The target is a LIM zinc-binding domain-containing protein from Rhabditomorpha.

Target sequence: MPPAEKCALCVKNVYRAEQFQCFGLLYHVNCFRCAECKQALRVEKANRSKTGELYCKVHFKLLEERQKRKMEEEENNNNCTIPAQIIIEP

Starting minibinder sequence: MSPEEVIKELEDYYEKKFKKYLKIIKDEDDRKVLLEYGEQLLKNAKEAVKEEPDYLKETKEYFKKNIDIAAELVVETYRKKQNN

All structures and effects on binding described here are computed predictions, not laboratory measurements.

The first design, Tyr55Trp, ranks far lower than the starting binder, which remains the template. Tyr55, in a binder loop, lies against the target's Met1, Pro2 and Pro3 and hydrogen-bonds to the Met1 backbone. Tryptophan is larger and lacks the hydroxyl, so it may suit this spot poorly, but the variant yields no reliable bound arrangement in which to check.

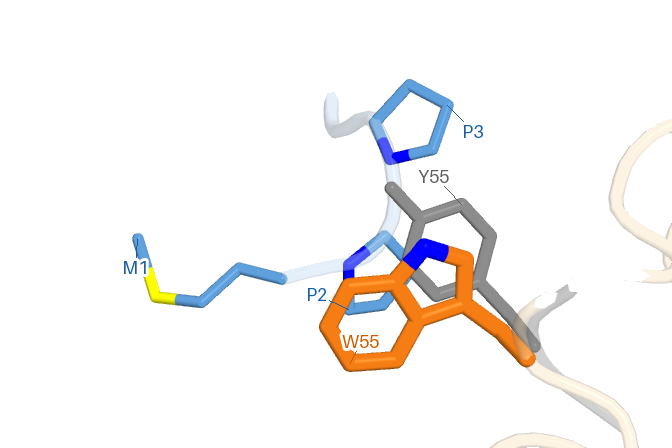
Tyr55Trp is laid onto the template's pose near target Met1, Pro2 and Pro3, with the old side chain gray, the new one orange and target residues blue. Dashes in these pictures mark polar contacts in a single prediction; only those that persist from model to model count as bonds in the text.

With Tyr55Phe+Phe63Trp, predicted binding is much weaker, and the pair is dropped. Phenylalanine keeps the ring at 55 but removes the hydroxyl, the likely partner of the target's Met1 backbone. Tryptophan adds bulk in helix 3, where Phe63 only grazes target Ala17. The complex cannot be modelled with confidence, and either replacement could be responsible.

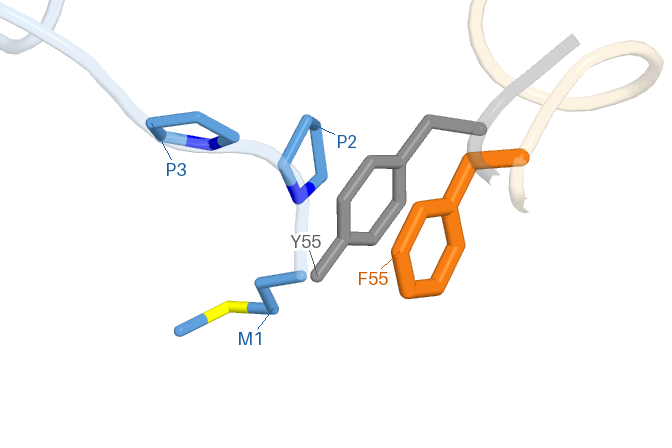
Tyr55Phe is overlaid on the template's pose beside target Met1, Pro2 and Pro3.

Gln40Leu is expected to hurt greatly and is not kept. From helix 2, Gln40 rests on the target's Phe20 and hydrogen-bonds to the backbone of Gln21, both in a strand. Leucine has no amide with which to make that bond, a plausible cost, although the variant's placement is too uncertain to confirm it.

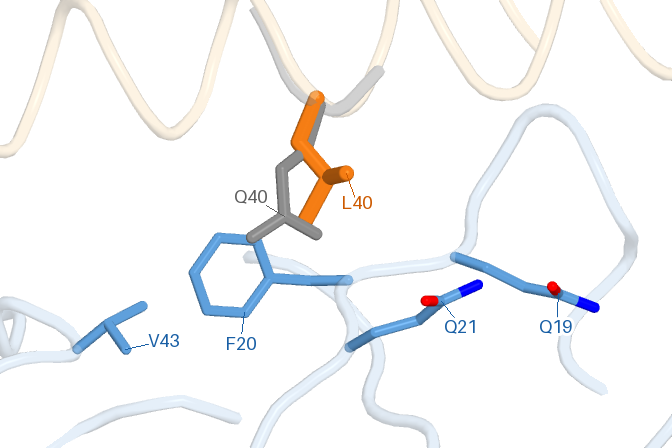
Gln40Leu is superimposed on the template's pose among target Gln19, Phe20, Gln21 and Val43.

Tyr62His ranks higher and becomes the template. In helix 3, histidine preserves the tyrosine's contacts with target Tyr15 and Glu18 and also touches Pro2. A smaller polar ring may sit more comfortably beside the acidic Glu18. The gain comes even though binder Glu36 now lies close to the like charge of target Glu44.

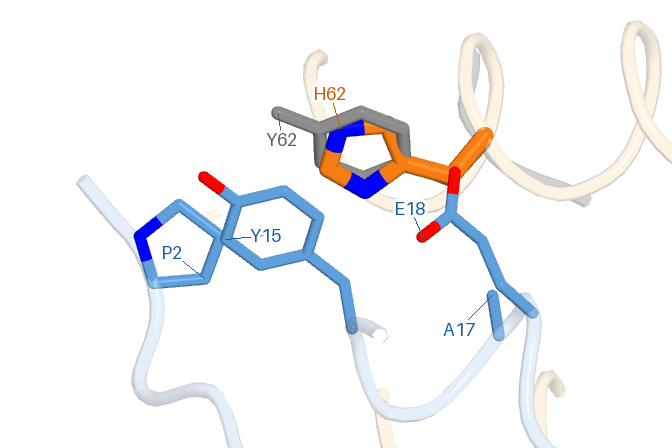
Tyr62His is shown with target Pro2, Tyr15, Ala17 and Glu18.

At the same position, His62Arg is superior by the score and is carried forward. Arginine still lies against target Tyr15 and Glu18 but leaves Pro2. Its positive charge may complement Glu18, though no salt bridge appears. Elsewhere, binder Glu36 moves clear of target Glu44 and hydrogen-bonds to the Val43 backbone, while binder Gln40 and Thr77 reach target Gln21 and Gln39, respectively. Some packing on the target's Pro2 and Pro3 is lost, so the benefit may reflect a wider adjustment of the interface.

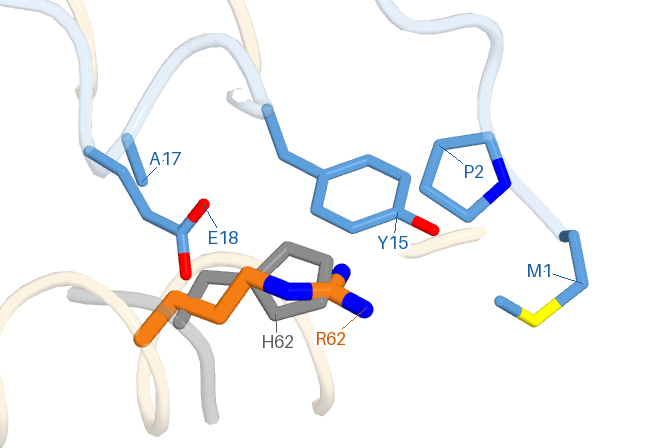
His62Arg appears alongside target Met1, Pro2, Tyr15, Ala17 and Glu18.

Leu73Val ranks far lower, leaving the template unchanged. Leu73, in helix 3, rests on the target's Ala40. Valine is shorter and less favorable in a helix, but no dependable complex emerges, and this small contact hardly explains so large a drop.

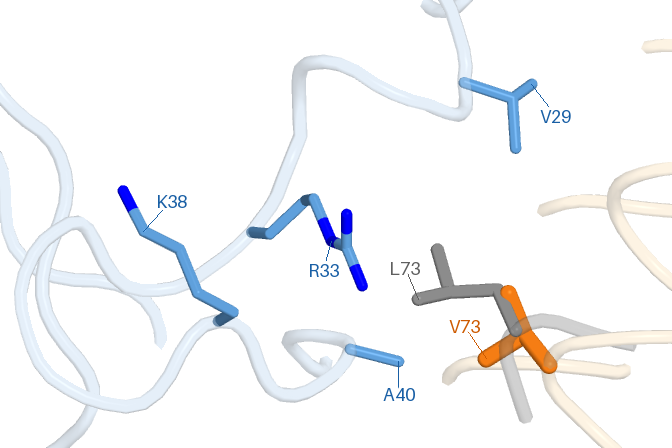
Leu73Val is placed on the template's pose near target Val29, Arg33, Lys38 and Ala40.

The pair Ala48Leu+Glu51Asp is strongly inferior by the score and is set aside. Both helix 2 residues meet the target's Arg16, Ala48 through packing and Glu51 through a salt bridge. Leucine could crowd the arginine, and the shorter aspartate could fall short of it. With no trustworthy bound structure, the two effects cannot be separated.

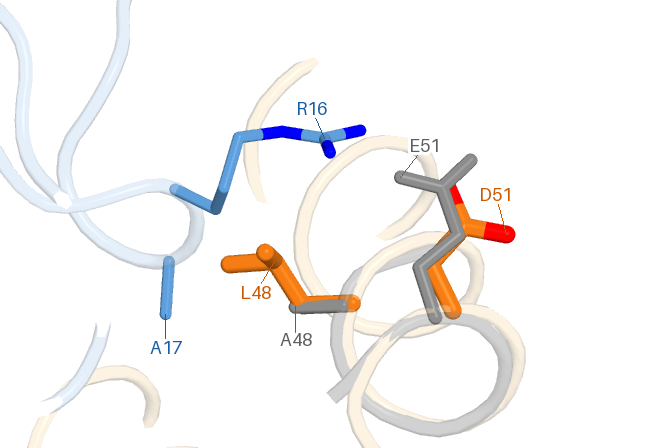
Ala48Leu+Glu51Asp is laid over the template's pose next to target Arg16 and Ala17.

Phe63Tyr leaves predicted binding about the same, and the template stands. Either ring only brushes the target's Ala17 from helix 3. The added hydroxyl finds no target partner, which probably explains its lack of effect.

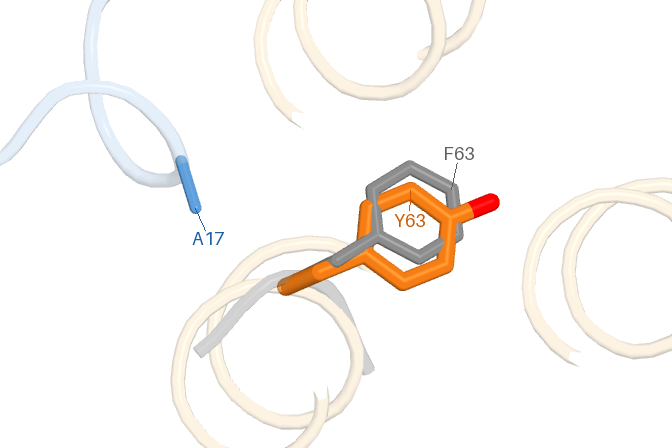
Phe63Tyr is shown next to target Ala17.

Lys32Ser ranks about level with the template and is not adopted. Lys32, in helix 2, lies against the target's Arg42, bringing like charges together. Serine keeps the contact without the repulsion, but binder Gln40 loses its packing on target Gln21, as does binder Arg62 on Glu18. These losses may offset the relief, or the repulsion may simply matter little.

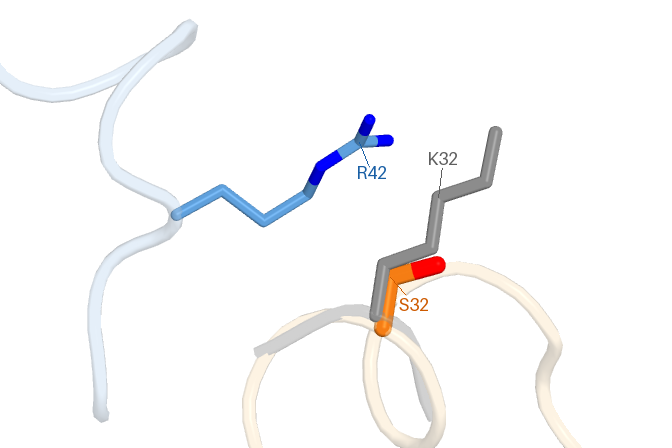
Lys32Ser is drawn beside target Arg42.

Tyr37Met is expected to help and enters the template. From helix 2, Tyr37 contacts a hydrophobic patch formed by the target's Phe20, Val29 and Phe32, and hydrogen-bonds to the backbone of target Phe32 and Leu41. Methionine gives up the bonds but keeps the packing, and binder Glu36 now reaches Phe20 too. The inference is that a flexible, nonpolar side chain fits this patch better than a rigid ring with a hydroxyl.

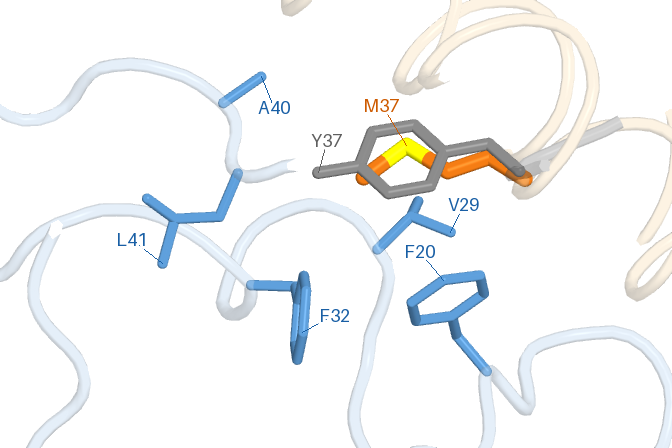
Tyr37Met is shown among target Phe20, Val29, Phe32, Ala40 and Leu41.

Predicted binding is stronger with Lys32Val+Glu36Gln, and both helix 2 replacements are retained. Valine touches the target's Arg42 without lysine's opposing positive charge. Glutamine keeps the glutamate's packing on target Phe20 and Val43 and its bond to the Val43 backbone, while exchanging a salt bridge with Arg42 for a hydrogen bond to Glu44. Neutral side chains may suit a loop that presents both charges so close together. Neither replacement is tested alone, so the credit belongs to the pair.

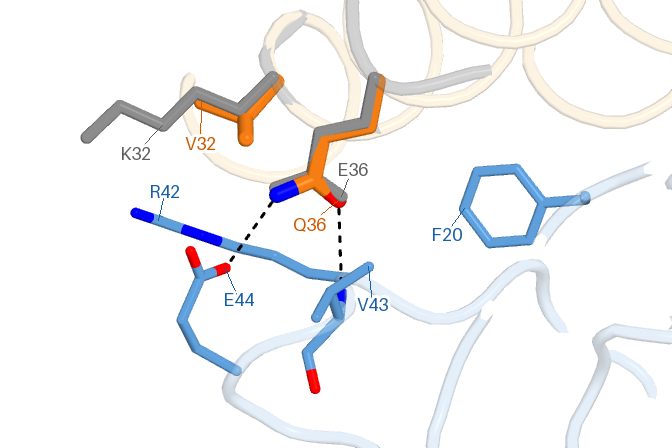
Lys32Val+Glu36Gln is shown with target Phe20, Arg42, Val43 and Glu44.

Thr59Asp ranks lower and is discarded. Both the old and new helix 3 side chains make only marginal contact with the target's Ala17. The visible losses lie elsewhere: binder Tyr55 no longer touches or hydrogen-bonds to target Met1, and binder Gln40 stops packing on Gln21. The new charge may disturb the neighboring binder loop and so act indirectly.

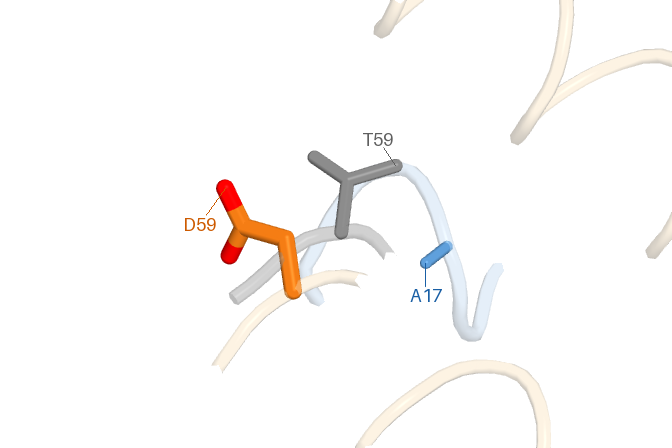
Thr59Asp appears near target Ala17.

Tried on the present template, Gln40Leu is inferior by the score and is again left out. This time the contacts can be read. Leucine lies against the target's Phe20 and Gln21 as glutamine does, but the hydrogen bond to the Gln21 backbone is gone. A new contact between binder Ala45 and target Ala17 does not compensate, which suggests that the amide is what matters at 40.

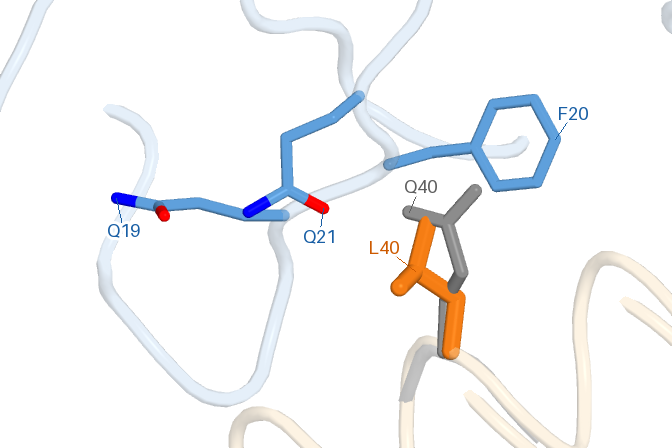
Gln40Leu is drawn with target Gln19, Phe20 and Gln21.

Leu73Val, also revisited, now ranks about the same as the template, which keeps its leucine. Valine touches target Asn30 and Arg33 as well as Ala40. Binder Glu76 forms a salt bridge with target Arg33, and binder Ala45 meets Ala17, yet these additions bring no net gain. The earlier steep drop evidently depends on the surrounding sequence and does not show a fixed need for leucine.

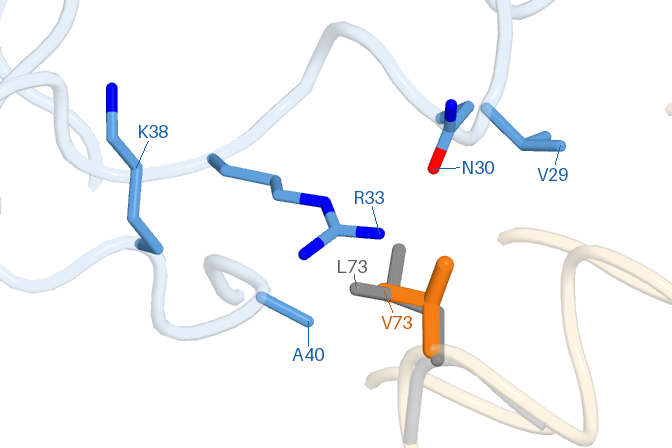
Leu73Val is shown among target Val29, Asn30, Arg33, Lys38 and Ala40.

Glu47Phe is expected neither to help nor to hurt, and is not taken up. In helix 2, the ring lies against the target's Arg16 in place of the glutamate's salt bridge, and the bridge from binder Glu51 to Arg16 also disappears. Aromatic packing may compensate, or these ion pairs may contribute little.

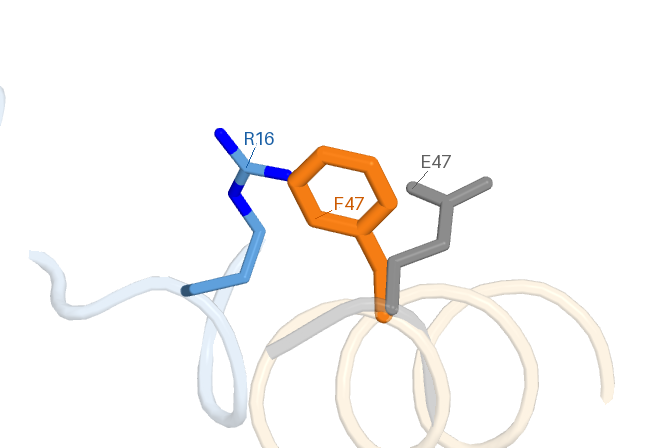
Glu47Phe is pictured beside target Arg16.

With Gln36His+Leu41Phe, predicted binding is far weaker, so the template is unchanged. His36 holds no lasting contact with the target, forfeiting glutamine's packing and its bonds to Val43 and Glu44. Phe41, also in helix 2, adds target Gln19 and Phe20 to the leucine's partners, Glu18 and Val29. Helix 3 gains contacts with target Val29 and Arg33, but binder Asp29, Val33 and Met37 lose target Lys45, Leu41 and Phe32, respectively. The bulkier ring may displace helix 2, or histidine may fail to anchor it.

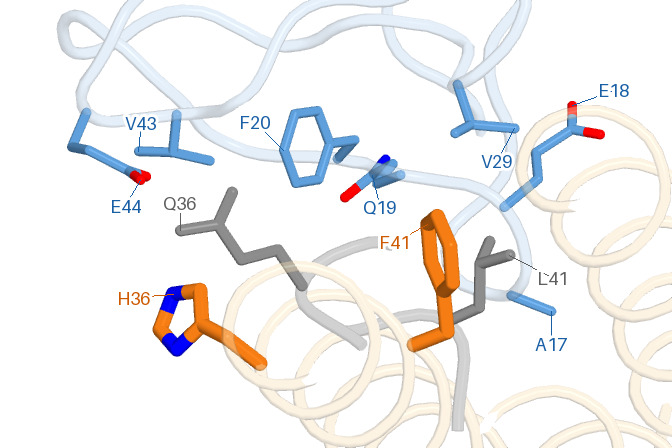
Gln36His+Leu41Phe is shown with target Ala17, Glu18, Gln19, Phe20, Val29, Val43 and Glu44.

The charge reversal Glu47Arg is essentially tied with the template by the score and is not carried forward. It turns a salt bridge with the target's Arg16 into a meeting of like charges. However, binder Glu52 now pairs with Arg16, and binder Ala45 touches Ala17. Nearby acidic residues seem able to cover for position 47.

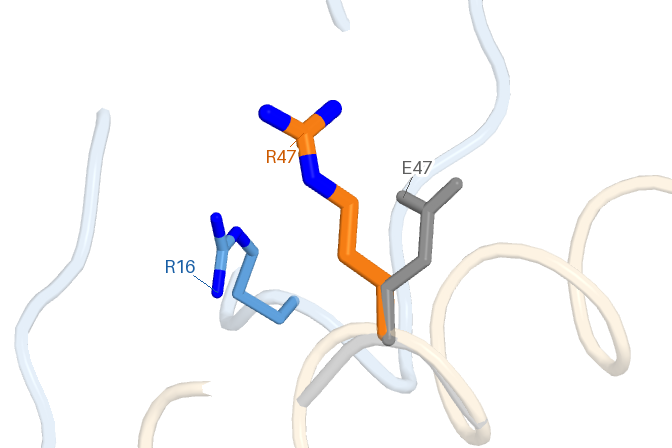
Glu47Arg is drawn next to target Arg16.

Val33Thr+Leu73Val ranks about even, and the template stays. In helix 2, threonine keeps valine's contacts with target Leu41 and Arg42, adds Ala40 and hydrogen-bonds to the Arg42 backbone. Val73 leaves target Ala40 for Asn30 and Arg33, while binder Asp29 and Gln36 gain packing on Arg42. Since Leu73Val alone is neutral here, threonine appears to add little, perhaps because its new bond only repays the cost of removing water from a hydroxyl.

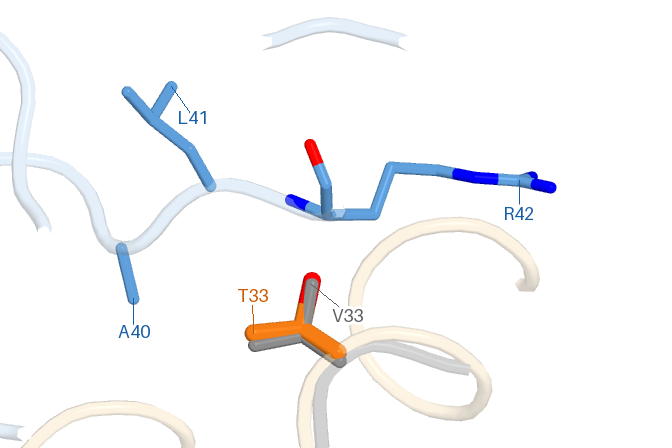
Val33Thr is shown with target Ala40, Leu41 and Arg42.

The best design overall is the template reached with Lys32Val+Glu36Gln, which also carries Tyr37Met and arginine in place of Tyr62. It ranks far higher than the starting binder, and its interface is predicted with confidence.

Final sequence: MSPEEVIKELEDYYEKKFKKYLKIIKDEDDRVVLLQMGEQLLKNAKEAVKEEPDYLKETKERFKKNIDIAAELVVETYRKKQNN

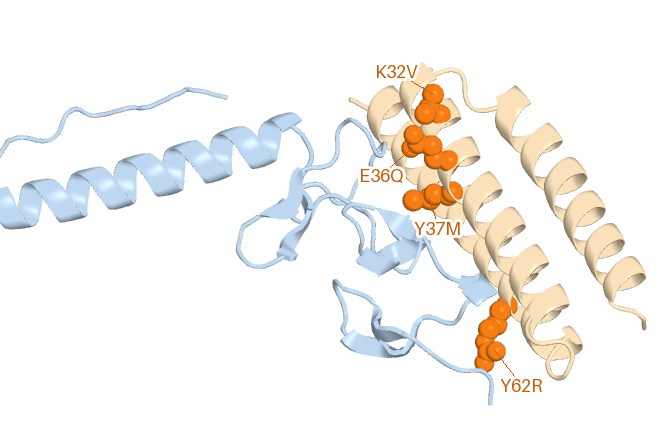
The whole final complex is shown with the target pale blue, the binder pale orange and the side chains that differ from the start as orange spheres.

The predictions favor a binder whose helix 2 combines nonpolar packing with well-placed amides. Position 37 does better with flexible methionine than with tyrosine against the target's Phe20, Val29 and Phe32, with binder Leu41 packing alongside. Position 40 favors glutamine, which bonds to the target's Gln21 backbone. Along the target loop from Arg42 to Glu44, the preferred combination is neutral valine at 32 and glutamine at 36. Beyond this helix, the predictions favor arginine at 62, against target Tyr15 and Glu18, and retaining tyrosine at 55, bonded to the Met1 backbone.

Binder positions 47 and 63 tolerate the side chains tried, apart from the unresolved tryptophan at 63, and 73 accepts valine in the later template. The predictions argue against leucine at 40, tryptophan at 55 and aspartate at 59. They also disfavor Tyr55Phe+Phe63Trp, Ala48Leu+Glu51Asp and Gln36His+Leu41Phe, although only as pairs. Extra contacts alone do not ensure stronger predicted binding to this target, and they are a poor trade for the backbone hydrogen bonds made from positions 36, 40 and 55.